Scientist: Which surface of the target does this minibinder cover?

Colleague: The target is a phospholipase from Pseudomonadota, and the binder lies along one of its strands and over neighbouring helices and loops. The structures and changes in binding are all predictions, with nothing measured.

Scientist: The target sequence is: MIFLHGSGERGSDIAMVKVHGPPKHADMDPDFPFILVSPLLPAEEDWDVAKLEAILDHIVETMPIDENRIYLTGLSRGGRATWRWGAERPDLFAALVPVAGQGDPATACELVDVPIWALHGDRDDVVIPEGSFAMARAIRACGGNRSRLTIYPDLGHNAWDPAYADPELYLWMLSQRRTDADD

The starting binder is: MSEVKATLNKNNLSIFLPIDVDGTKILVYIAIPRSKLSEELLEELKESGVNSKKESESFLKEIEKVLKEQREQ

Predicted complex (target, then binder):
């Protein structure tokens, strides 16, 4: 599992990657089933797909991973990066979990075959929930049927709190596997 | 400032790893569940005193090498 944090965690202090999402709890969960990879975004920067791919290439080369079970998730700015990297590399990921993230509907047809669970608060005034609704509609309009959307009622810009606390999210991710075309 | 660190805790091996990307070091937190580590690697980590050592770039390269060998077996 690759986790991409939000804007508030940017900097040079690696401990900030543990403030939100899976890296917050991974050390304390005896049943956490993922190799977790949480890059730290430097101050004033945005997630860069080329840099993320170089990180992933290093991890694939050095760690005991299953390349058919690479999962991508992120929140806020990291949720936007989850949408973007998934659309640039729909061949790479077994599943995408963009949380409170703005997708680009122009890329939606690239995602029709990718399992996606998007999650958003309906009161989010930092990243408006249309960012997830528009993507879900656009993927469906391209003929996609492997996407799902959870909208949390009366929740603002903190959808990652209930999202990453839900064991069904992790079970759903683990149920996703890329298949080789040559089976 | 980044600190290079590896810790074997109750549930996982936690690594703070700088990865060089085009001359820029990107800090990465990696958590590997104990269930993904071989018994051989677990014994080697315990014998090395991983939690009591000052972590260095050379020590983390040794950890990466052993993880890579486990992956290739």
């Amino acid at each position: 599992m690759i986790f991409l944090h939000g804007s508030g965690e940017r900097g040079s202090d690696i401990a900030m990657v543990k403030v939100h999402g899976p890296p917050k709890h991974a050390d304390m969960d005896p049943d956490f089933p993922f190799i977790l990879v949480s890059p730290l975004l430097p101050a004033e920067e945005d997630w860069d797909v080329a840099k993320l791919e170089a990180i992933l290439d290093h991890i694939v080369e050095t760690m005991p991973i299953d390349e058919n079970r690479i999962y991508l998730t992120g929140l806020s700015r990291g949720g936007r990066a989850t949408w973007r990297w998934g659309a640039e590399r729909p061949d790479l990921f077994a599943a995408l979990v963009p949380v409170a993230g703005q997708g680009d509907p122009a890329t939606a047809c690239e995602l029709v075959d990718v399992p996606i669970w998007a999650l958003h608060g309906d009161r989010d005034d930092v990243v408006i929930p249309e960012g997830s609704f528009a993507m879900a509609r656009a993927i469906r309009a391209c003929g996609g049927n492997r996407s799902r959307l959870t909208i949390y009622p009366d929740l603002g810009h903190n959808a990652w709190d209930p999202a990453y606390a839900d064991p069904e999210l992790y079970l759903w991710m683990l149920s996703q596997r890329r298949t080789d075309a040559d089976d | 400032m980044s600190e290079v660190k590896a810790t074997l805790n109750k549930n996982n091996l936690s690594i703070f790893l700088p990865i060089d990307v085009d001359g820029t070091k990107i800090l990465v937190y990696i958590a590997i569940p104990r269930s993904k580590l071989s018994e051989e690697l677990l014994e080697e980590l315990k014998e090395s005193g991983v939690n009591s050592k000052k972590e260095s770039e050379s020590f983390l390269k040794e950890i990466e090498k052993v993880l890579k060998e486990q992956r290739e077996q």

Binder F16 touches target I14 and K18, and binder I19 touches target H58. What do F16->Q and I19->V do?

Colleague: The modelled interaction holds about level, so the parent sequence stays. Glutamine keeps only target I14, while valine adds target I55, perhaps offsetting the loss.

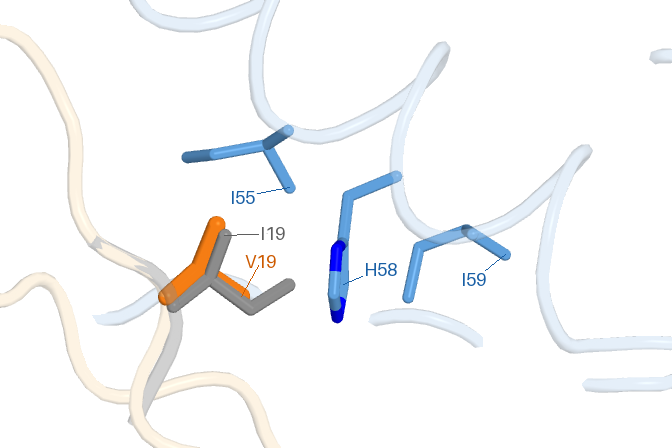
Binder I19->V, old side chain gray and new orange, with target I55, H58 and I59 in blue. Only one of the repeated predictions is pictured each time, with dashes for its possible hydrogen bonds; a bond that most other predictions lack is treated as absent in the text.

Scientist: What about L41->F and S48->R, in the binder's first helix, where neither has a steady target contact?

Colleague: The modelled interaction gets stronger, and this mutant becomes the parent sequence. Phenylalanine rests against target I35 and P64. Arginine lies along target T62, M63 and P64, hydrogen-bonding to the backbone of V60 and M63. Both probably benefit from longer reach, though their contributions can't be separated.

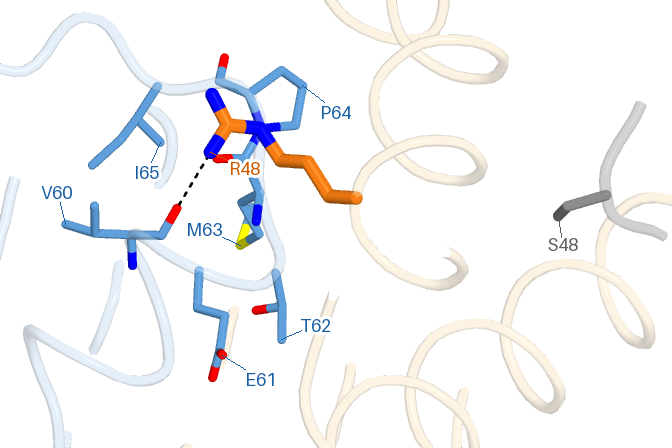
S48->R beside target V60 through I65, with the old binder laid onto the new pose.

Scientist: And L27->S, F41->Y, L45->H and E55->N? In order, the old residues meet target I14 and L40, I35 and P64, M63, and, faintly, H58.

Colleague: They weaken the modelled interaction. Most contacts persist, but binder R48 loses its hydrogen bond to target M63. More polar side chains may suit these greasy patches poorly.

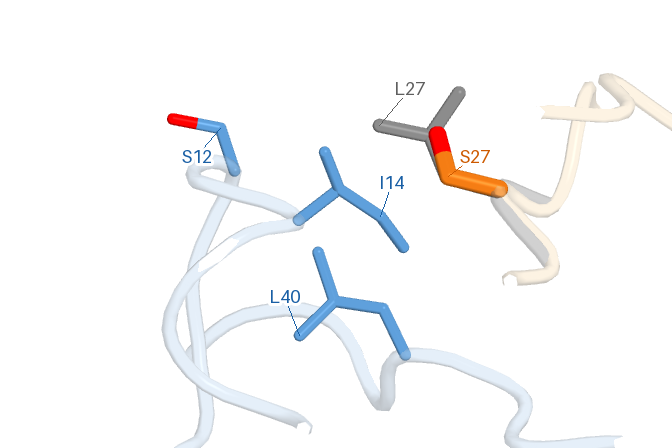
L27->S near target S12, I14 and L40.

Scientist: Binder S14 grazes target D27, and binder L45 touches target M63. What happens with S14->H and L45->F?

Colleague: The modelled interaction gets weaker. Histidine makes only glancing contact, and phenylalanine adds target T62 and P64. However, binder Y29 loses its hydrogen bond to target D27, which may outweigh the added packing.

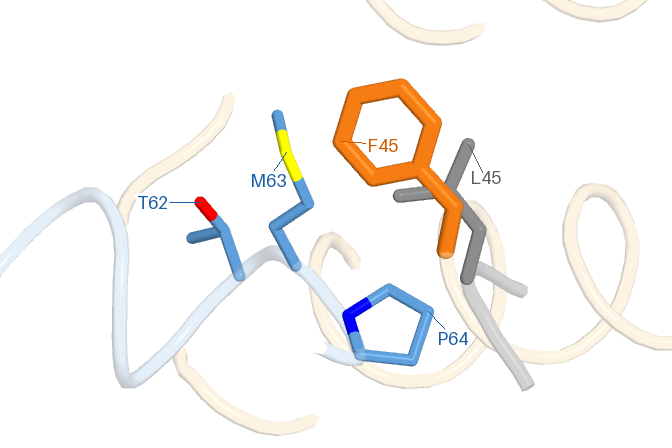
L45->F beside target T62, M63 and P64.

Scientist: Take L17->D, Y29->S, I32->A and S35->N. What do the old residues touch, and what follows?

Colleague: Binder Y29 nestles among target I14, V17, K18 and P23, and hydrogen-bonds to D27 and S38. The isoleucine meets target I35 and M63, the leucine brushes H58 and I59, and the serine has no steady partner. The modelled interaction becomes far weaker, and the binder can't be placed reliably. Stripping large hydrophobic side chains from its strands plausibly damages both interface and fold.

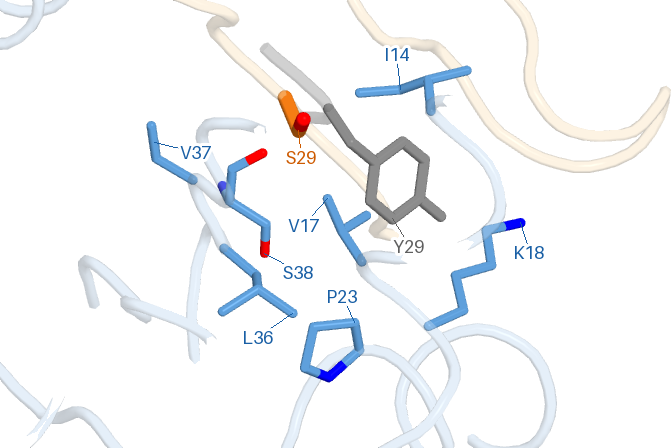
Y29->S laid onto the earlier pose, near target I14, V17, K18, P23 and S38.

Scientist: How about M1->W and K36->I in the binder's loops? The methionine has no steady contact, and the lysine lies against target F34 and I35.

Colleague: This mutant's modelled interaction is much weaker. Tryptophan finds no partner, and isoleucine keeps only target I35. Binder I30 and I32 lose target M63, and binder F41 loses target I35, suggesting disturbed hydrophobic packing despite gains elsewhere.

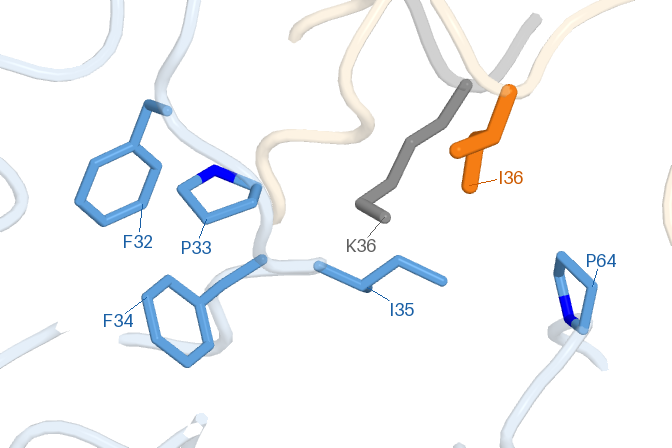
K36->I near target F32 through I35 and P64.

Scientist: Consider I19->S, E44->N, F59->V and L60->F. The isoleucine touches target I55 and H58, the glutamate target P64, and the others nothing steadily.

Colleague: The modelled interaction weakens, and the pose shifts. Serine only skims target H58, and asparagine loses P64. The other two still lack target contacts, but might alter the binder's own packing.

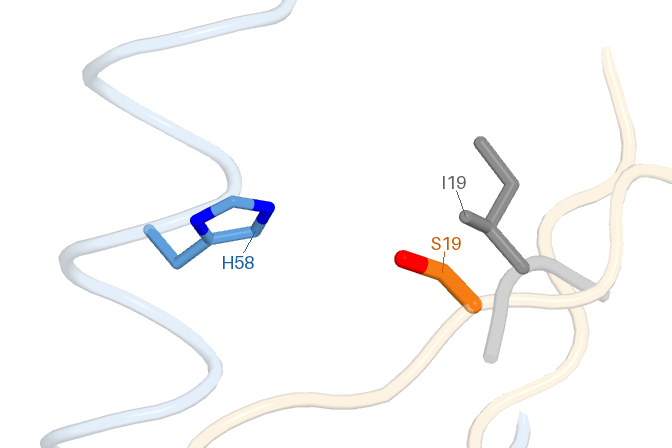
I19->S near target H58, with the old binder laid onto the new pose.

Scientist: What of N11->H and F41->I? The asparagine bonds to target D27's backbone and touches D29 and P30, while the phenylalanine covers target I35 and P64.

Colleague: The result is a weaker modelled interaction. Histidine stays against the target loop without that bond, isoleucine loses steady contact, and binder R48 loses its backbone bonds. The aromatic ring may help seat the first helix.

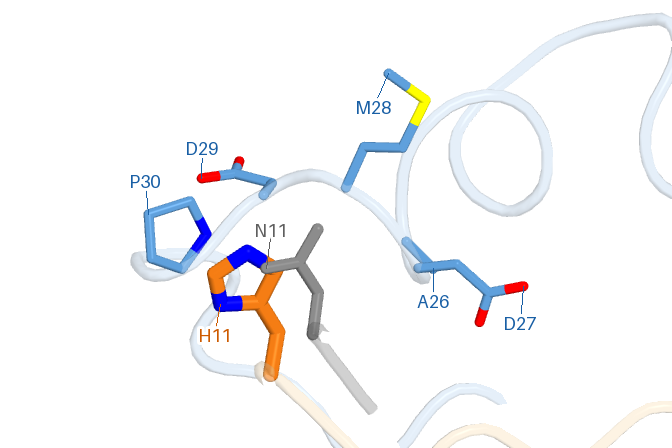
N11->H beside target A26 through P30.

Scientist: And R48->K with F59->I? The arginine grips the target backbone at V60 and M63, while the phenylalanine has no steady contact.

Colleague: Little changes in the modelled interaction, and the parent sequence stands. Lysine keeps the packing and the bond to target V60, while isoleucine reaches M63. Another long, positive side chain seems acceptable here, at least in this pairing.

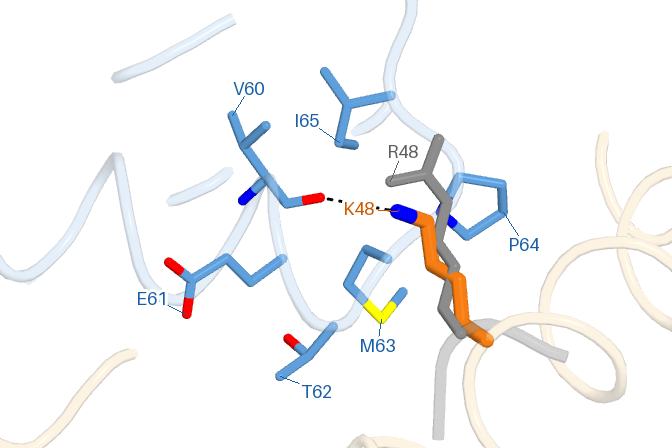
R48->K alongside target V60 through I65.

Scientist: Suppose the mutations are S14->P, E44->Q, S52->D and E55->R. The old residues meet target D27, P64, E61 and H58 respectively, the first and last only lightly.

Colleague: The modelled interaction comes out weaker. Glutamine keeps target P64, but the others lose their contacts. Proline may distort its strand, and aspartate may be repelled by target E61.

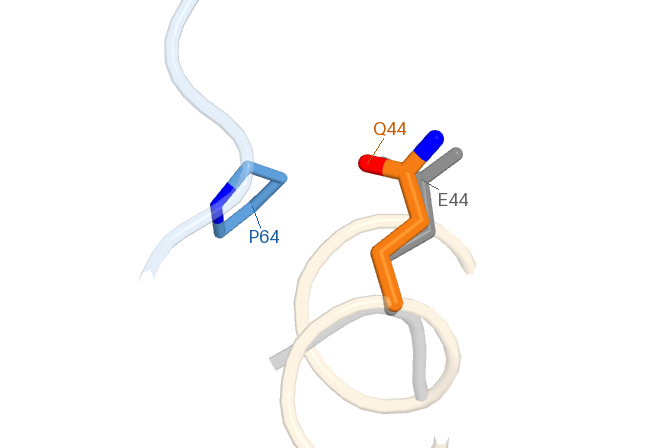
E44->Q next to target P64.

Scientist: Binder N12 hydrogen-bonds to target A26 and D27, and binder L27 sits against target I14 and L40. What do N12->G and L27->Y bring?

Colleague: They make the modelled interaction weaker. Glycine loses those bonds, and tyrosine retains only the backbone pairing with target L40. Binder Y29 also loses its bond to target D27. Either lost polar anchoring or a poorly fitting ring could be responsible.

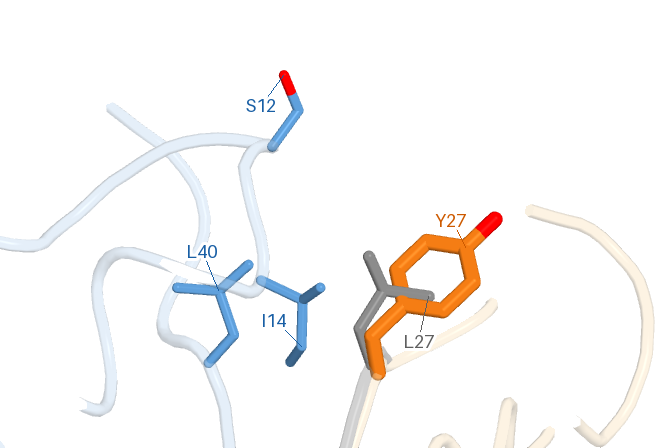
L27->Y near target S12, I14 and L40.

Scientist: What about N9->K, T24->K, K36->F and G49->L? Only binder K36 has steady contacts, with target F34 and I35.

Colleague: The modelled interaction strengthens, and all four enter the parent sequence. Binder K24 forms a salt bridge with target E45, phenylalanine spreads over target P33, F34 and I35, and leucine reaches target T62. Charge pairing and added packing probably outweigh having binder K9 near the similarly charged target K18, though no mutation is isolated.

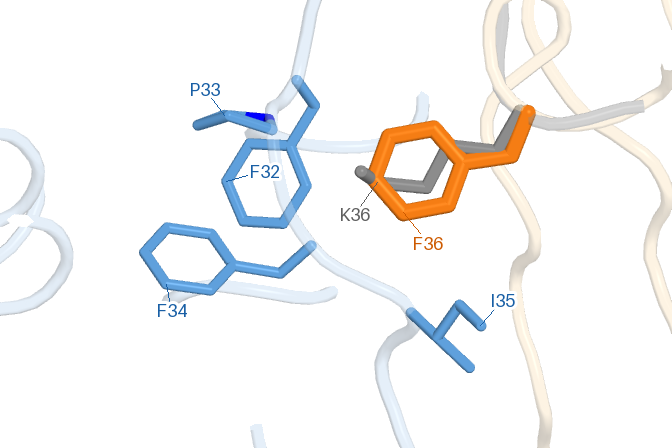
K36->F beside target F32, P33, F34 and I35.

Scientist: And K53->N with F59->L, where neither old residue steadily touches the target?

Colleague: The modelled interaction is essentially unchanged, so neither is kept. The replacements also lack steady contacts, which may explain it.

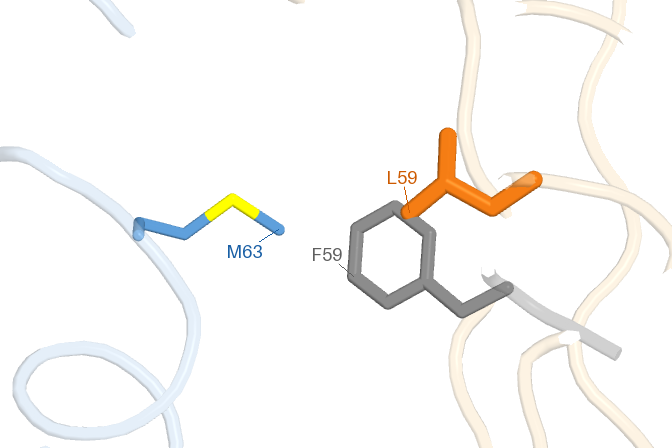
F59->L near target M63, with the old binder laid onto the new pose.

Scientist: How do N11->Y, L27->S, V28->L and F36->M fare? The old residues touch, in order, target D27, D29 and P30; I14 and L40; P39; and P33 through I35.

Colleague: They leave the modelled interaction about even, and the parent sequence remains. Tyrosine trades the bond to target D27 for contact with M28, serine loses target I14, and methionine loses target P33. Leucine adds target I55, possibly compensating.

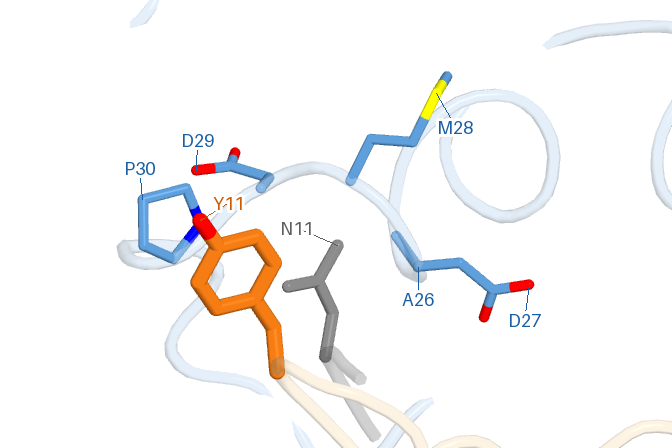
N11->Y alongside target A26 through P30.

Scientist: What happens with S2->Y and I15->L, at positions without steady target contacts?

Colleague: The modelled interaction hardly moves, and neither is carried forward. Tyrosine finds no partner and leucine merely brushes target M63, so both probably add little.

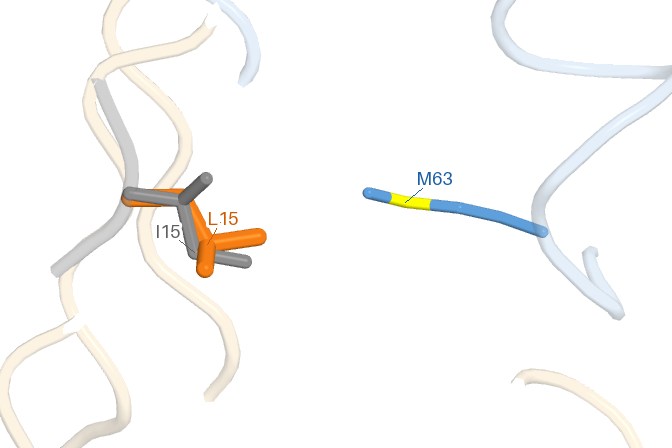
I15->L near target M63.

Scientist: Which design is best overall?

Colleague: The one carrying N9->K, T24->K, K36->F, L41->F, S48->R and G49->L. Its modelled interaction is far stronger than the starting binder's, and its interface is confidently predicted.

Its sequence is: MSEVKATLKKNNLSIFLPIDVDGKKILVYIAIPRSFLSEEFLEELKERLVNSKKESESFLKEIEKVLKEQREQ

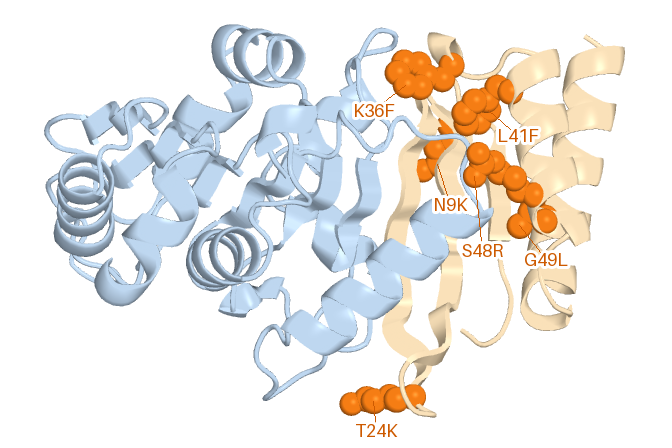
The final complex, target pale blue and binder pale orange, with side chains that differ from the start as orange spheres.

Scientist: So what does this target want from a binder?

Colleague: The predictions favor a paired strand, with binder positions 27, 29 and 31 bonding backbone to backbone with target L40, S38 and L36. Binder Y29 supplies a ring for the patch around target I14 and, with binder N12, hydrogen bonds to target D27.

They also favor aromatics at binder 36 and 41 around target I35, and a long, positive hydrogen-bond donor at binder 48 for the backbone near target V60. Binder K24 facing target E45 and binder L49 against target T62 fit too, although all these preferences come from combined mutations.

The predictions argue against shrinking several hydrophobic strand residues together or removing the bonds around target D27. Mutants with isoleucine at binder 36 or 41, or a ring replacing binder L45, also fare worse in the models.